Fitting an antibody Fv to an AraC family transcriptional regulator

A surface that mixes charged and nonpolar groups poses a problem for any binder. Covering nonpolar atoms releases water favorably, but covering a charge carries a cost unless a partner replaces that water. The site considered here, on an AraC family transcriptional regulator from Candidatus Methanomassiliicoccus intestinalis, sets small helical side chains beside acids, bases and aromatic rings. All structures and changes in binding below come from computation, not measurement.

The target, which may be one domain of the protein, is: MKELTDDEKYNAIVNRNKKYDGVFWFCAKASECYCMPSCKARTPMRQNIRYFDTQVEAQAAGYRPCKRCRPDKFISNPDKKWY

The starting Fv is: VH: QVQLQQSGAELVKPGASVKLSCKASGYTYTSNLAYWVKQRPGQGLEWIGEIWADDGEANFNEKFKSKATLTVDKSSSTAYMQLSSLTSEDSAVYYCTRVSPPLYWGQGTLVTVSA VL: DIQMTQSPASLSVSVGETVTITCRASENINGSLAWYQQKQGKSPQLLVYAASKLMDGVPSRFSGSGSGTQYSLKINSLQSEDFGSYYCQHKRIGSGTFGGGTKLEIK

The predicted pose of the binder on its target:
Amino acid sequence: MKELTDDEKYNAIVNRNKKYDGVFWFCAKASECYCMPSCKARTPMRQNIRYFDTQVEAQAAGYRPCKRCRPDKFISNPDKKWY
Amino acid sequence: QVQLQQSGAELVKPGASVKLSCKASGYTYTSNLAYWVKQRPGQGLEWIGEIWADDGEANFNEKFKSKATLTVDKSSSTAYMQLSSLTSEDSAVYYCTRVSPPLYWGQGTLVTVSA
Amino acid sequence: DIQMTQSPASLSVSVGETVTITCRASENINGSLAWYQQKQGKSPQLLVYAASKLMDGVPSRFSGSGSGTQYSLKINSLQSEDFGSYYCQHKRIGSGTFGGGTKLEIK
């Protein structure tokens, strides 16, 4: 599995790229919640971002799921096209 | 996969200080948070405090604020906890955890404070 | 700080029975609740996070539930390897309160 660089993760957040939802999570240092990369909330300054490889990591650190992007409700089948 | 190796048991006198270590191996240090837990014999778990390896930010349970000091050496992937002014109330097993997938706990370090 | 009240403190049960352990928070914790198992002489191990999500490898006889201030860990059809101590924990930035623990013993 290819490991994402810090630049790749940051660019995914800035572009709100759904391709990376479920691949990594992030928070701002001062926030109480963690988000998926596609979250429409304001992008934190880069120096204030912390990254998580899993939701359990983010929760164990004490962050709660963002109510806007709802990582707690995320279904890891983003390419499913059935309507 | 991450392994957490804690330093060996300590037998110390009241009033002394001790510095415990917790070394992570087998994983790049990408998880930035470590925290420490106290367990006295036959008793439950108490959260002591936490430290972020990326910037050294530390937060403490108020009960331990003047007792414990946390540091991290990023180059060796080792977190440290110093306990000062030891009393018999400090005799316990001390666990470190590393917030990393999955959540890892060290094996614990027994500290015995005895005159 | 948030208080976590866990009950019962101990429980004597037989293999095959169903057990429920409860944890009450002093304020709404919005499902930010973990359950740990600690076997005698061992480090604690995470079983459940986010109130209801099982860690990989945890048997399906374990389940977590609850919301607001009230949370439960249920063990269906108890097995001999399930005896030990159980702890709930609420973790937030700057704190990580544990419940008082529940010792689960063979009857």
């Amino acid at each position: 599995m290819k490991e994402l660089t810090d630049d790749e993760k940051y660019n995914a957040i800035v572009n709100r790229n759904k391709k990376y939802d479920g691949v990594f999570w992030f928070c701002a240092k001062a926030s109480e919640c963690y988000c998926m990369p596609s979250c429409k909330a304001r992008t934190p300054m880069r120096q204030n971002i912390r990254y998580f490889d899993t939701q359990v990591e983010a929760q164990a650190a004490g962050y709660r799921p963002c109510k806007r992007c709802r990582p707690d409700k995320f279904i890891s089948n983003p390419d499913k096209k059935w309507y | 996969q991450v392994q957490l190796q804690q330093s060996g048991a300590e037998l110390v006198k009241p009033g002394a200080s001790v510095k415990l270590s917790c070394k992570a191996s087998g994983y790049t240090y990408t998880s930035n948070l470590a925290y420490w837990v106290k367990q006295r014999p036959g008793q439950g778990l108490e959260w002591i405090g936490e430290i972020w390896a990326d910037d050294g930010e530390a937060n403490f349970n108020e009960k331990f604020k003047s007792k414990a000091t946390l540091t991290v050496d990023k180059s060796s992937s080792t977190a440290y906890m110093q306990l000062s002014s030891l009393t018999s109330e400090d005799s316990a097993v001390y666990y470190c955890t590393r917030v990393s997938p999955p959540l890892y706990w060290g094996q614990g370090t027994l500290v015995t404070v005895s005159a | 700080d948030i208080q976590m009240t866990q009950s019962p403190a101990s429980l004597s049960v037989s293999v095959g029975e169903t057990v429920t352990i409860t944890c009450r928070a002093s304020e709404n914790i919005n499902g930010s609740l973990a359950w740990y198992q600690q076997k005698q002489g061992k480090s604690p191990q995470l079983l459940v996070y986010a109130a209801s999500k099982l860690m990989d490898g945890v048997p399906s006889r374990f389940s977590g539930s609850g919301s607001g201030t009230q949370y439960s860990l249920k063990i269906n059809s108890l097995q001999s390897e399930d005896f030990g101590s159980y702890y709930c924990q609420h973790k937030r930035i700057g704190s990580g309160t544990f419940g008082g623990g529940t010792k689960l013993e063979i009857k």

Numbering is sequential along each chain, and binder residues are marked VH or VL. Initially, VH Asp54, Asp55 and Glu57 form salt bridges with target Arg50, and VH Trp52 lies beside them. CDR-H3 meets the target helix around Glu57 and Ala60, while CDR-L3 covers that helix's end and the following loop. Each variant is built on the best design so far, the incumbent, and compared with it.

The first variant combines VH D54E with VL K91V and I93L. According to the prediction, it is far worse at holding the target. No reliable complex emerges, so only the old contacts can guide us. Glutamate lengthens the CDR-H2 side chain that pairs with target Arg50. In CDR-L3, valine cannot make lysine's side-chain hydrogen bond to the backbone of target Ala61, and leucine changes the shape presented to target Gly62 and Tyr63. Any of these could contribute.

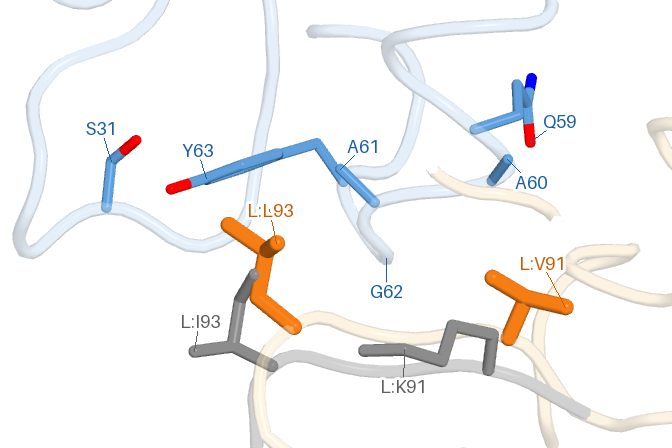
VL K91V and I93L, laid onto the earlier pose near target Ala61, Gly62 and Tyr63, with old side chains gray, new ones orange and target residues blue. Dashes in these pictures mark polar contacts in a single prediction; some don't hold up in repeat predictions, and the text doesn't count them.

VH W52Y with VL S32G and I93S is predicted to weaken binding greatly. Again the pose is uncertain. VH Trp52 spans target Arg50, Phe52, Ala61 and Tyr63, an area that tyrosine may be too small to cover. Serine gives up the nonpolar bulk of VL Ile93, while VL Ser32 only grazes target Arg64 to begin with.

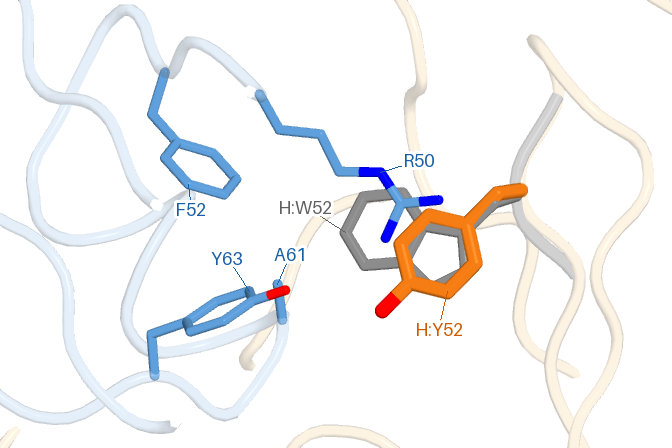
VH W52Y, laid onto the earlier pose near target Arg50, Phe52, Ala61 and Tyr63.

Relative to the incumbent, VH S31A and D54R with VL M55S probably binds worse in the model. The arginine trades the salt bridge to target Arg50 for one to Asp6 and hydrogen-bonds to the Ile49 backbone, but it also approaches the like charge of target Arg46. In CDR-L2, serine loses methionine's contact with target Val56. VH Ala31 stays marginal, so the charge reversal and lost nonpolar cover are the likelier causes.

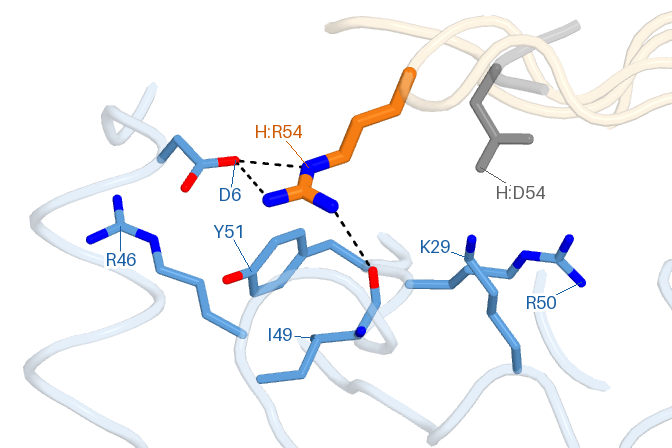
VH D54R with target Asp6, Arg46, Ile49 and Arg50.

According to the prediction, VH P101Y with VL N30Y and R92K makes the binder better at holding the target. In CDR-H3, tyrosine keeps proline's contacts with target Thr54 and Glu57 and adds Val56. In CDR-L1, the other tyrosine reaches target Arg64, which asparagine does not steadily meet. VL Lys92 remains peripheral. Broader coverage by the rings plausibly helps, and all three substitutions pass into the new incumbent.

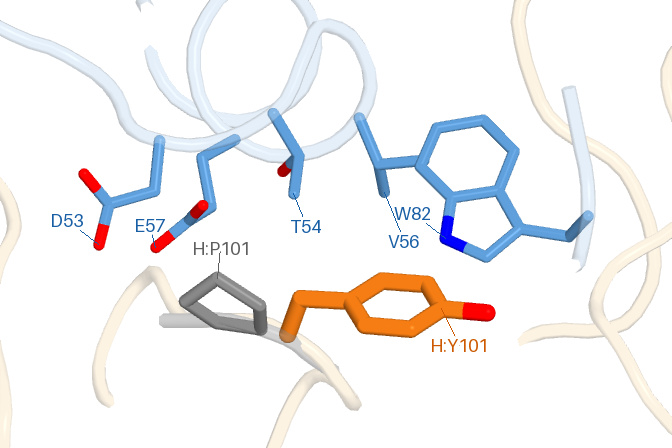
VH P101Y with target Thr54, Val56 and Glu57.

VH Y29I and D54L with VL I29V is predicted to weaken binding. Leucine still rests against target Arg50 but cannot balance its charge, and the VH Glu57 bridge moves from that arginine to target Lys29. The substitutions at position 29 of each chain remove only faint contacts. A poorly compensated arginine is a reasonable explanation.

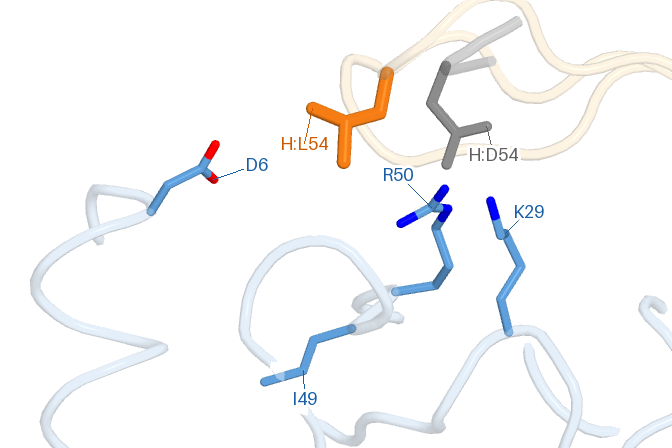
VH D54L with target Lys29 and Arg50.

Relative to the incumbent, VH A34T, D54S and A58T is expected to bind worse. Serine, short and neutral, loses the salt bridge to target Arg50. Neither of the other positions has a steady target contact before or after, so the evidence points toward VH Asp54, although effects on loop structure remain possible.

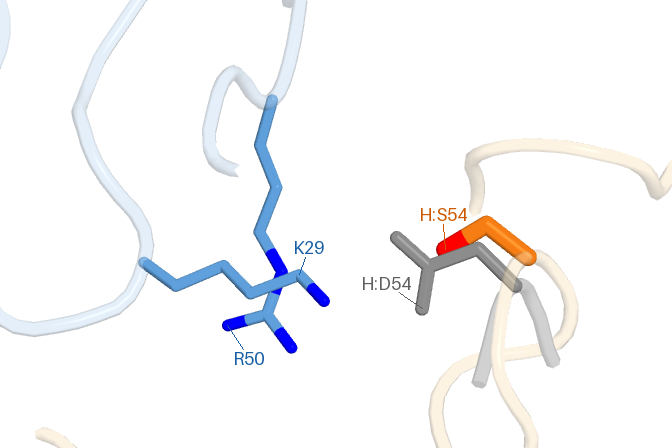
VH D54S with target Lys29 and Arg50.

According to the prediction, VH V99F and Y101M with VL D56Q makes the binder much worse at holding the target. Methionine keeps target Thr54 and Val56 but lets go of Glu57. Phenylalanine meets target Glu57 and Ala60, as valine does, and the CDR-L2 glutamine gains a hydrogen bond to target Trp82. These contacts hardly explain so large a loss, though the ring may crowd CDR-H3 against the helix.

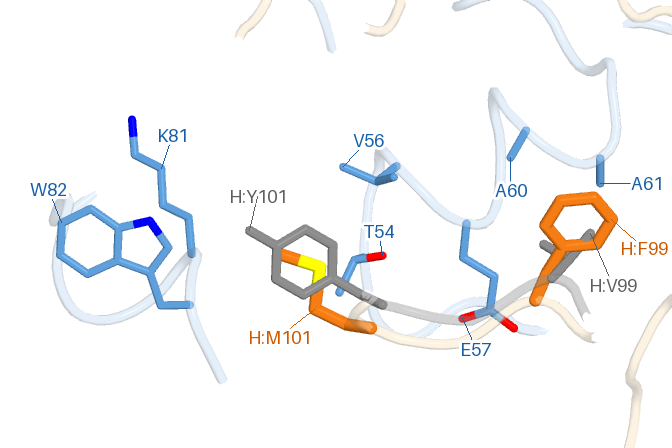
VH V99F and Y101M with target Thr54, Val56, Glu57 and Ala60.

VH Y101P and L103V with VL I93V weakens predicted binding. The restored proline has a backbone hydrogen bond to target Thr54 but lacks tyrosine's spread over Val56 and Glu57. Both valines keep their predecessors' partners, target Ala60 faintly for VH and target Gly62 and Tyr63 for VL. Every side chain shrinks, so a looser fit may be responsible.

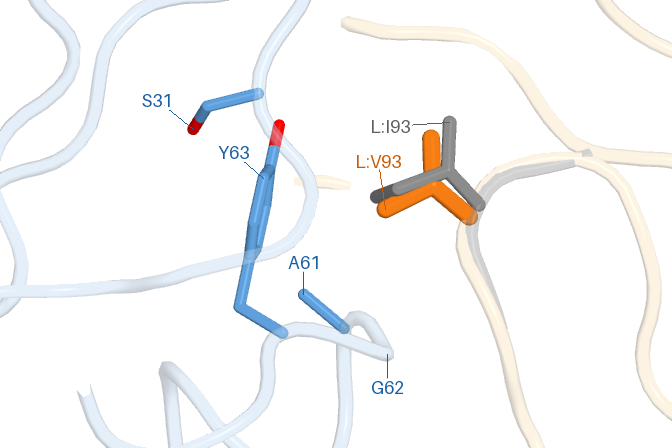
VL I93V with target Gly62 and Tyr63.

Relative to the incumbent, VH Y101T with VL Y30N probably binds about the same in the model. Both recently added rings are gone, along with their contacts to target Val56, Glu57 and Arg64. Threonine, however, sits against target Thr54 and hydrogen-bonds to it, which may compensate. The tyrosines are apparently not indispensable, but they stay because the incumbent is not beaten.

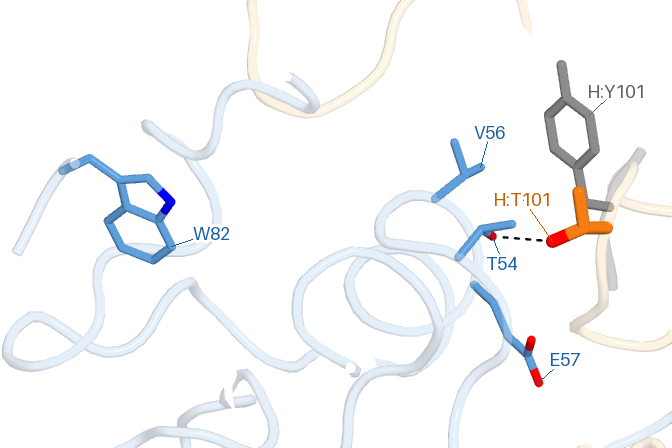
VH Y101T with target Thr54, Val56 and Glu57.

According to the prediction, VH Y29F, S31D and Y101G makes the binder far worse at holding the target. The complex cannot be placed with confidence. Glycine removes the side chain facing target Thr54, Val56 and Glu57 and may loosen CDR-H3. The CDR-H1 positions make only glancing contacts in the incumbent, but aspartate could bring unwelcome charge near the target's acids.

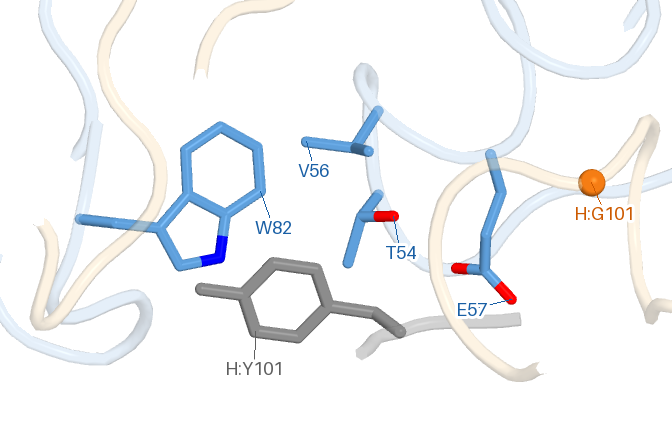
VH Y101G, laid onto the earlier pose near target Thr54, Val56 and Glu57.

VH Y29S with VL Y49Q is predicted to improve binding. Serine drops faint contacts with target Glu3 and Lys9, and the framework glutamine keeps target Gln59 while releasing Val56. The gains appear nearby: VH Thr30 hydrogen-bonds to target Asp53, and VL Lys53 takes up Val56. Removing bulk may let these neighbors settle, even though VH Trp52 leaves target Ala61. This variant becomes the incumbent.

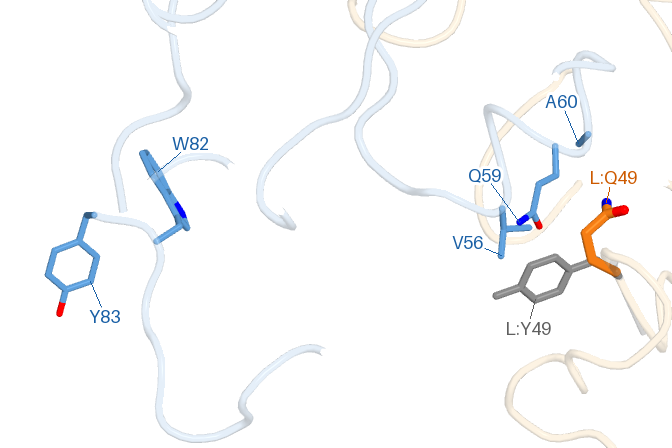
VL Y49Q with target Val56 and Gln59.

Relative to the incumbent, VH T30I and D55E with VL K92R is expected to bind worse. Isoleucine has no hydroxyl to offer target Asp53 and loses contact with it. Glutamate bridges only to target Lys29, whereas aspartate also reaches Arg50. VL position 92 stays peripheral, which makes the lost polar pairings the likelier cause.

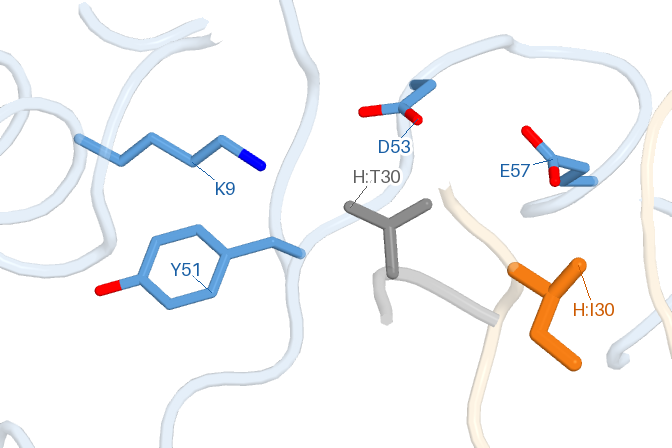
VH T30I with target Tyr51 and Asp53.

According to the prediction, VH T30L, S100G and Y101W makes the binder worse at holding the target. Leucine also forfeits the hydrogen bond to target Asp53. Tryptophan lies over target Asp53 and Thr54 instead of reaching Val56 and Glu57, while glycine, like serine, merely brushes Glu57. Exchanging a hydroxyl partner for mostly nonpolar cover probably suits that aspartate poorly.

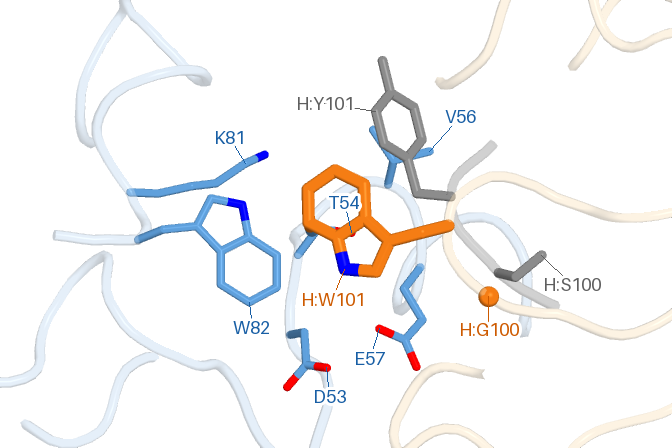
VH S100G and Y101W with target Asp53, Thr54, Val56 and Glu57.

VH S31H with VH A58T has essentially no effect on predicted binding. Histidine reaches the target strand at Arg50 and Tyr51, where serine only skims Glu57, and the threonine makes no steady contact. Meanwhile VH Thr30 loses target Asp53 and VL Tyr30 loses target Arg64. Gains and losses seem to cancel, and the incumbent stands.

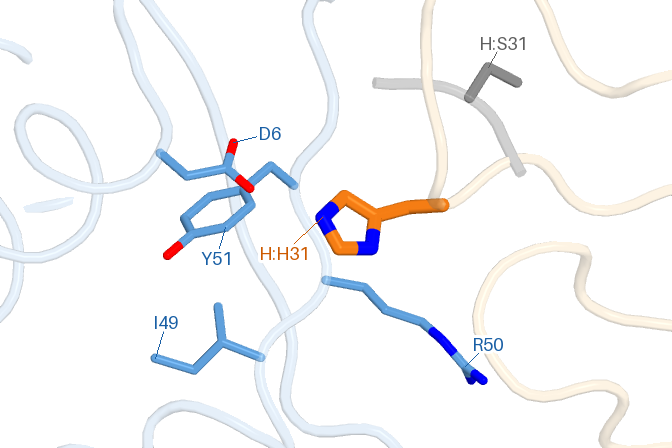
VH S31H with target Arg50 and Tyr51, the earlier binder laid onto the new pose.

Relative to the incumbent, VH Y27V, S31H and E57Q probably binds better in the model. This time histidine hydrogen-bonds to target Glu57, as does the backbone of VH Tyr101. The CDR-H2 glutamine gives up a salt bridge to target Arg50, but VH Asp54 and Asp55 keep theirs. VH position 27 has no steady contact either way. Better pairing of the target glutamate may explain the gain, yet the previous variant shows that histidine does not guarantee it. All three substitutions are carried forward.

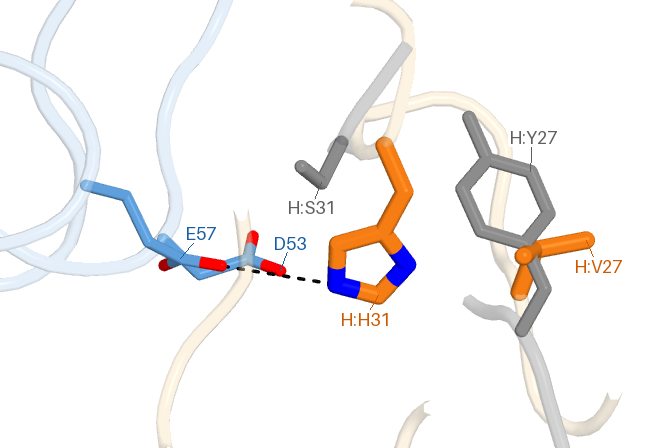
VH Y27V and S31H with target Asp53 and Glu57.

According to the prediction, VH Y35R with VL S32F and I93L makes the binder much worse at holding the target. Arginine replaces a faint contact with hydrogen bonds to the backbone of target Ala60 and Ala61, and phenylalanine spreads over target Arg64 and Pro65. However, VL Lys91 loses target Ala61 and VL Tyr30 loses target Arg64, while leucine retains target Tyr63. The larger newcomers seem to displace established partners.

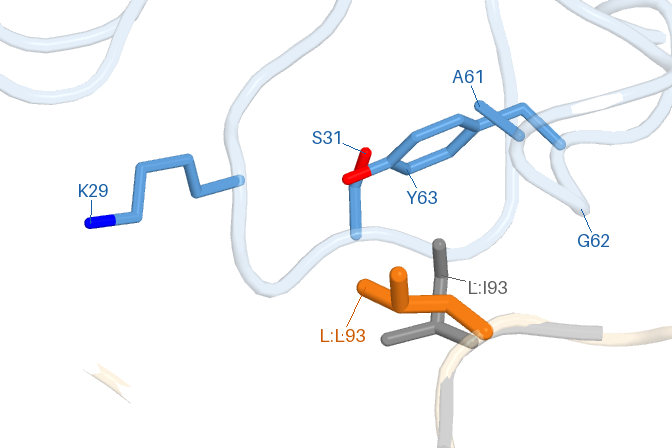
VL I93L with target Gly62 and Tyr63.

VH S100R with VL K92T is predicted to weaken binding. Arginine turns a marginal CDR-H3 position into salt bridges with target Asp53 and Glu57, but VH Thr30 loses target Tyr51 and its hydrogen bond to Asp53. The VL threonine stays peripheral. The new bridges may not repay that loss and the cost of stripping water from the charges.

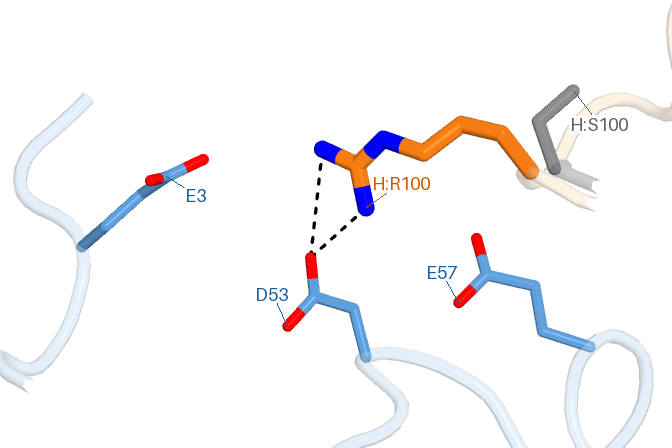
VH S100R with target Asp53 and Glu57.

Relative to the incumbent, VL Q49Y with VL G94F is expected to bind far worse. Glutamine by now touches both target Val56 and Gln59, whereas tyrosine meets only Val56. Phenylalanine finds no steady partner. The contacts do not account for the size of the loss, but replacing glycine could strain CDR-L3.

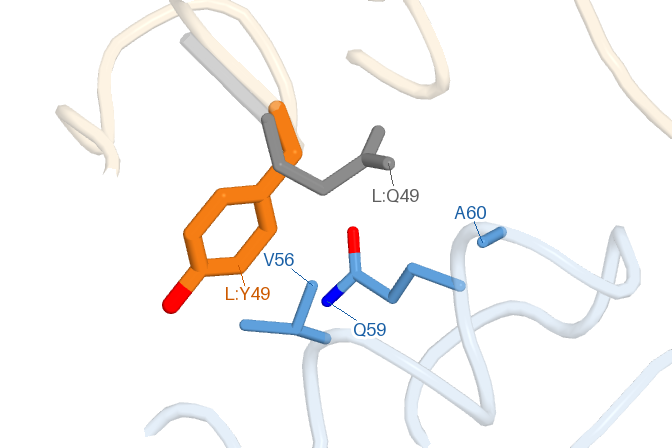
VL Q49Y with target Val56, Gln59 and Ala60.

The best design overall is therefore the fifteenth variant, carrying VH Y27V, Y29S, S31H, E57Q and P101Y with VL N30Y, Y49Q and R92K. Its modelled interface is confident, and it is predicted to bind far better than the starting Fv.

Its sequence is: VH: QVQLQQSGAELVKPGASVKLSCKASGVTSTHNLAYWVKQRPGQGLEWIGEIWADDGQANFNEKFKSKATLTVDKSSSTAYMQLSSLTSEDSAVYYCTRVSYPLYWGQGTLVTVSA VL: DIQMTQSPASLSVSVGETVTITCRASENIYGSLAWYQQKQGKSPQLLVQAASKLMDGVPSRFSGSGSGTQYSLKINSLQSEDFGSYYCQHKKIGSGTFGGGTKLEIK

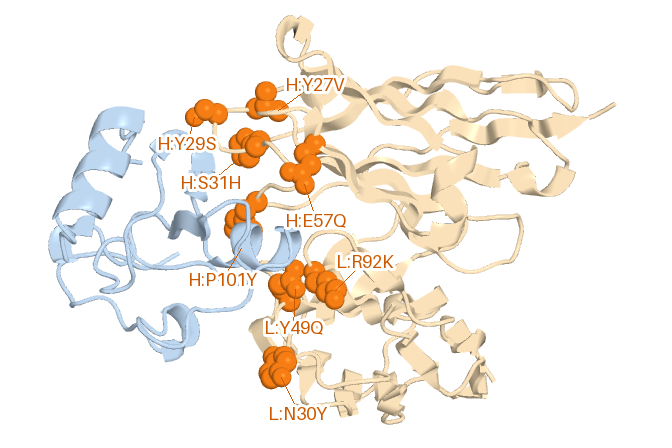
The final complex, with the target pale blue, the binder pale orange and side chains that differ from the start as orange spheres.

Since no substitution is tested alone, the lessons are inferences. At target Lys29 and Arg50, the predictions favor short acids at VH 54 and 55, with tryptophan at VH 52 alongside. At target Asp53 and Glu57, they favor hydrogen-bond donors, threonine at VH 30 and histidine at VH 31. Along the helix, they favor modest nonpolar side chains, VH Leu33, VH Val99 and VL Met55, together with VL Gln49. VH Tyr101 and VL Tyr30 extend the coverage, although threonine and asparagine together do about as well. At the helix end, VL 91 should offer lysine to the target Ala61 backbone, and VL 93 isoleucine to target Tyr63.

The predictions disfavor variants that replace VH Asp54, make VH 30 nonpolar, strip VH 101 to glycine or put large rings at VH 99 or VL 94. They also warn against adding arginines whose new contacts come at the expense of existing ones.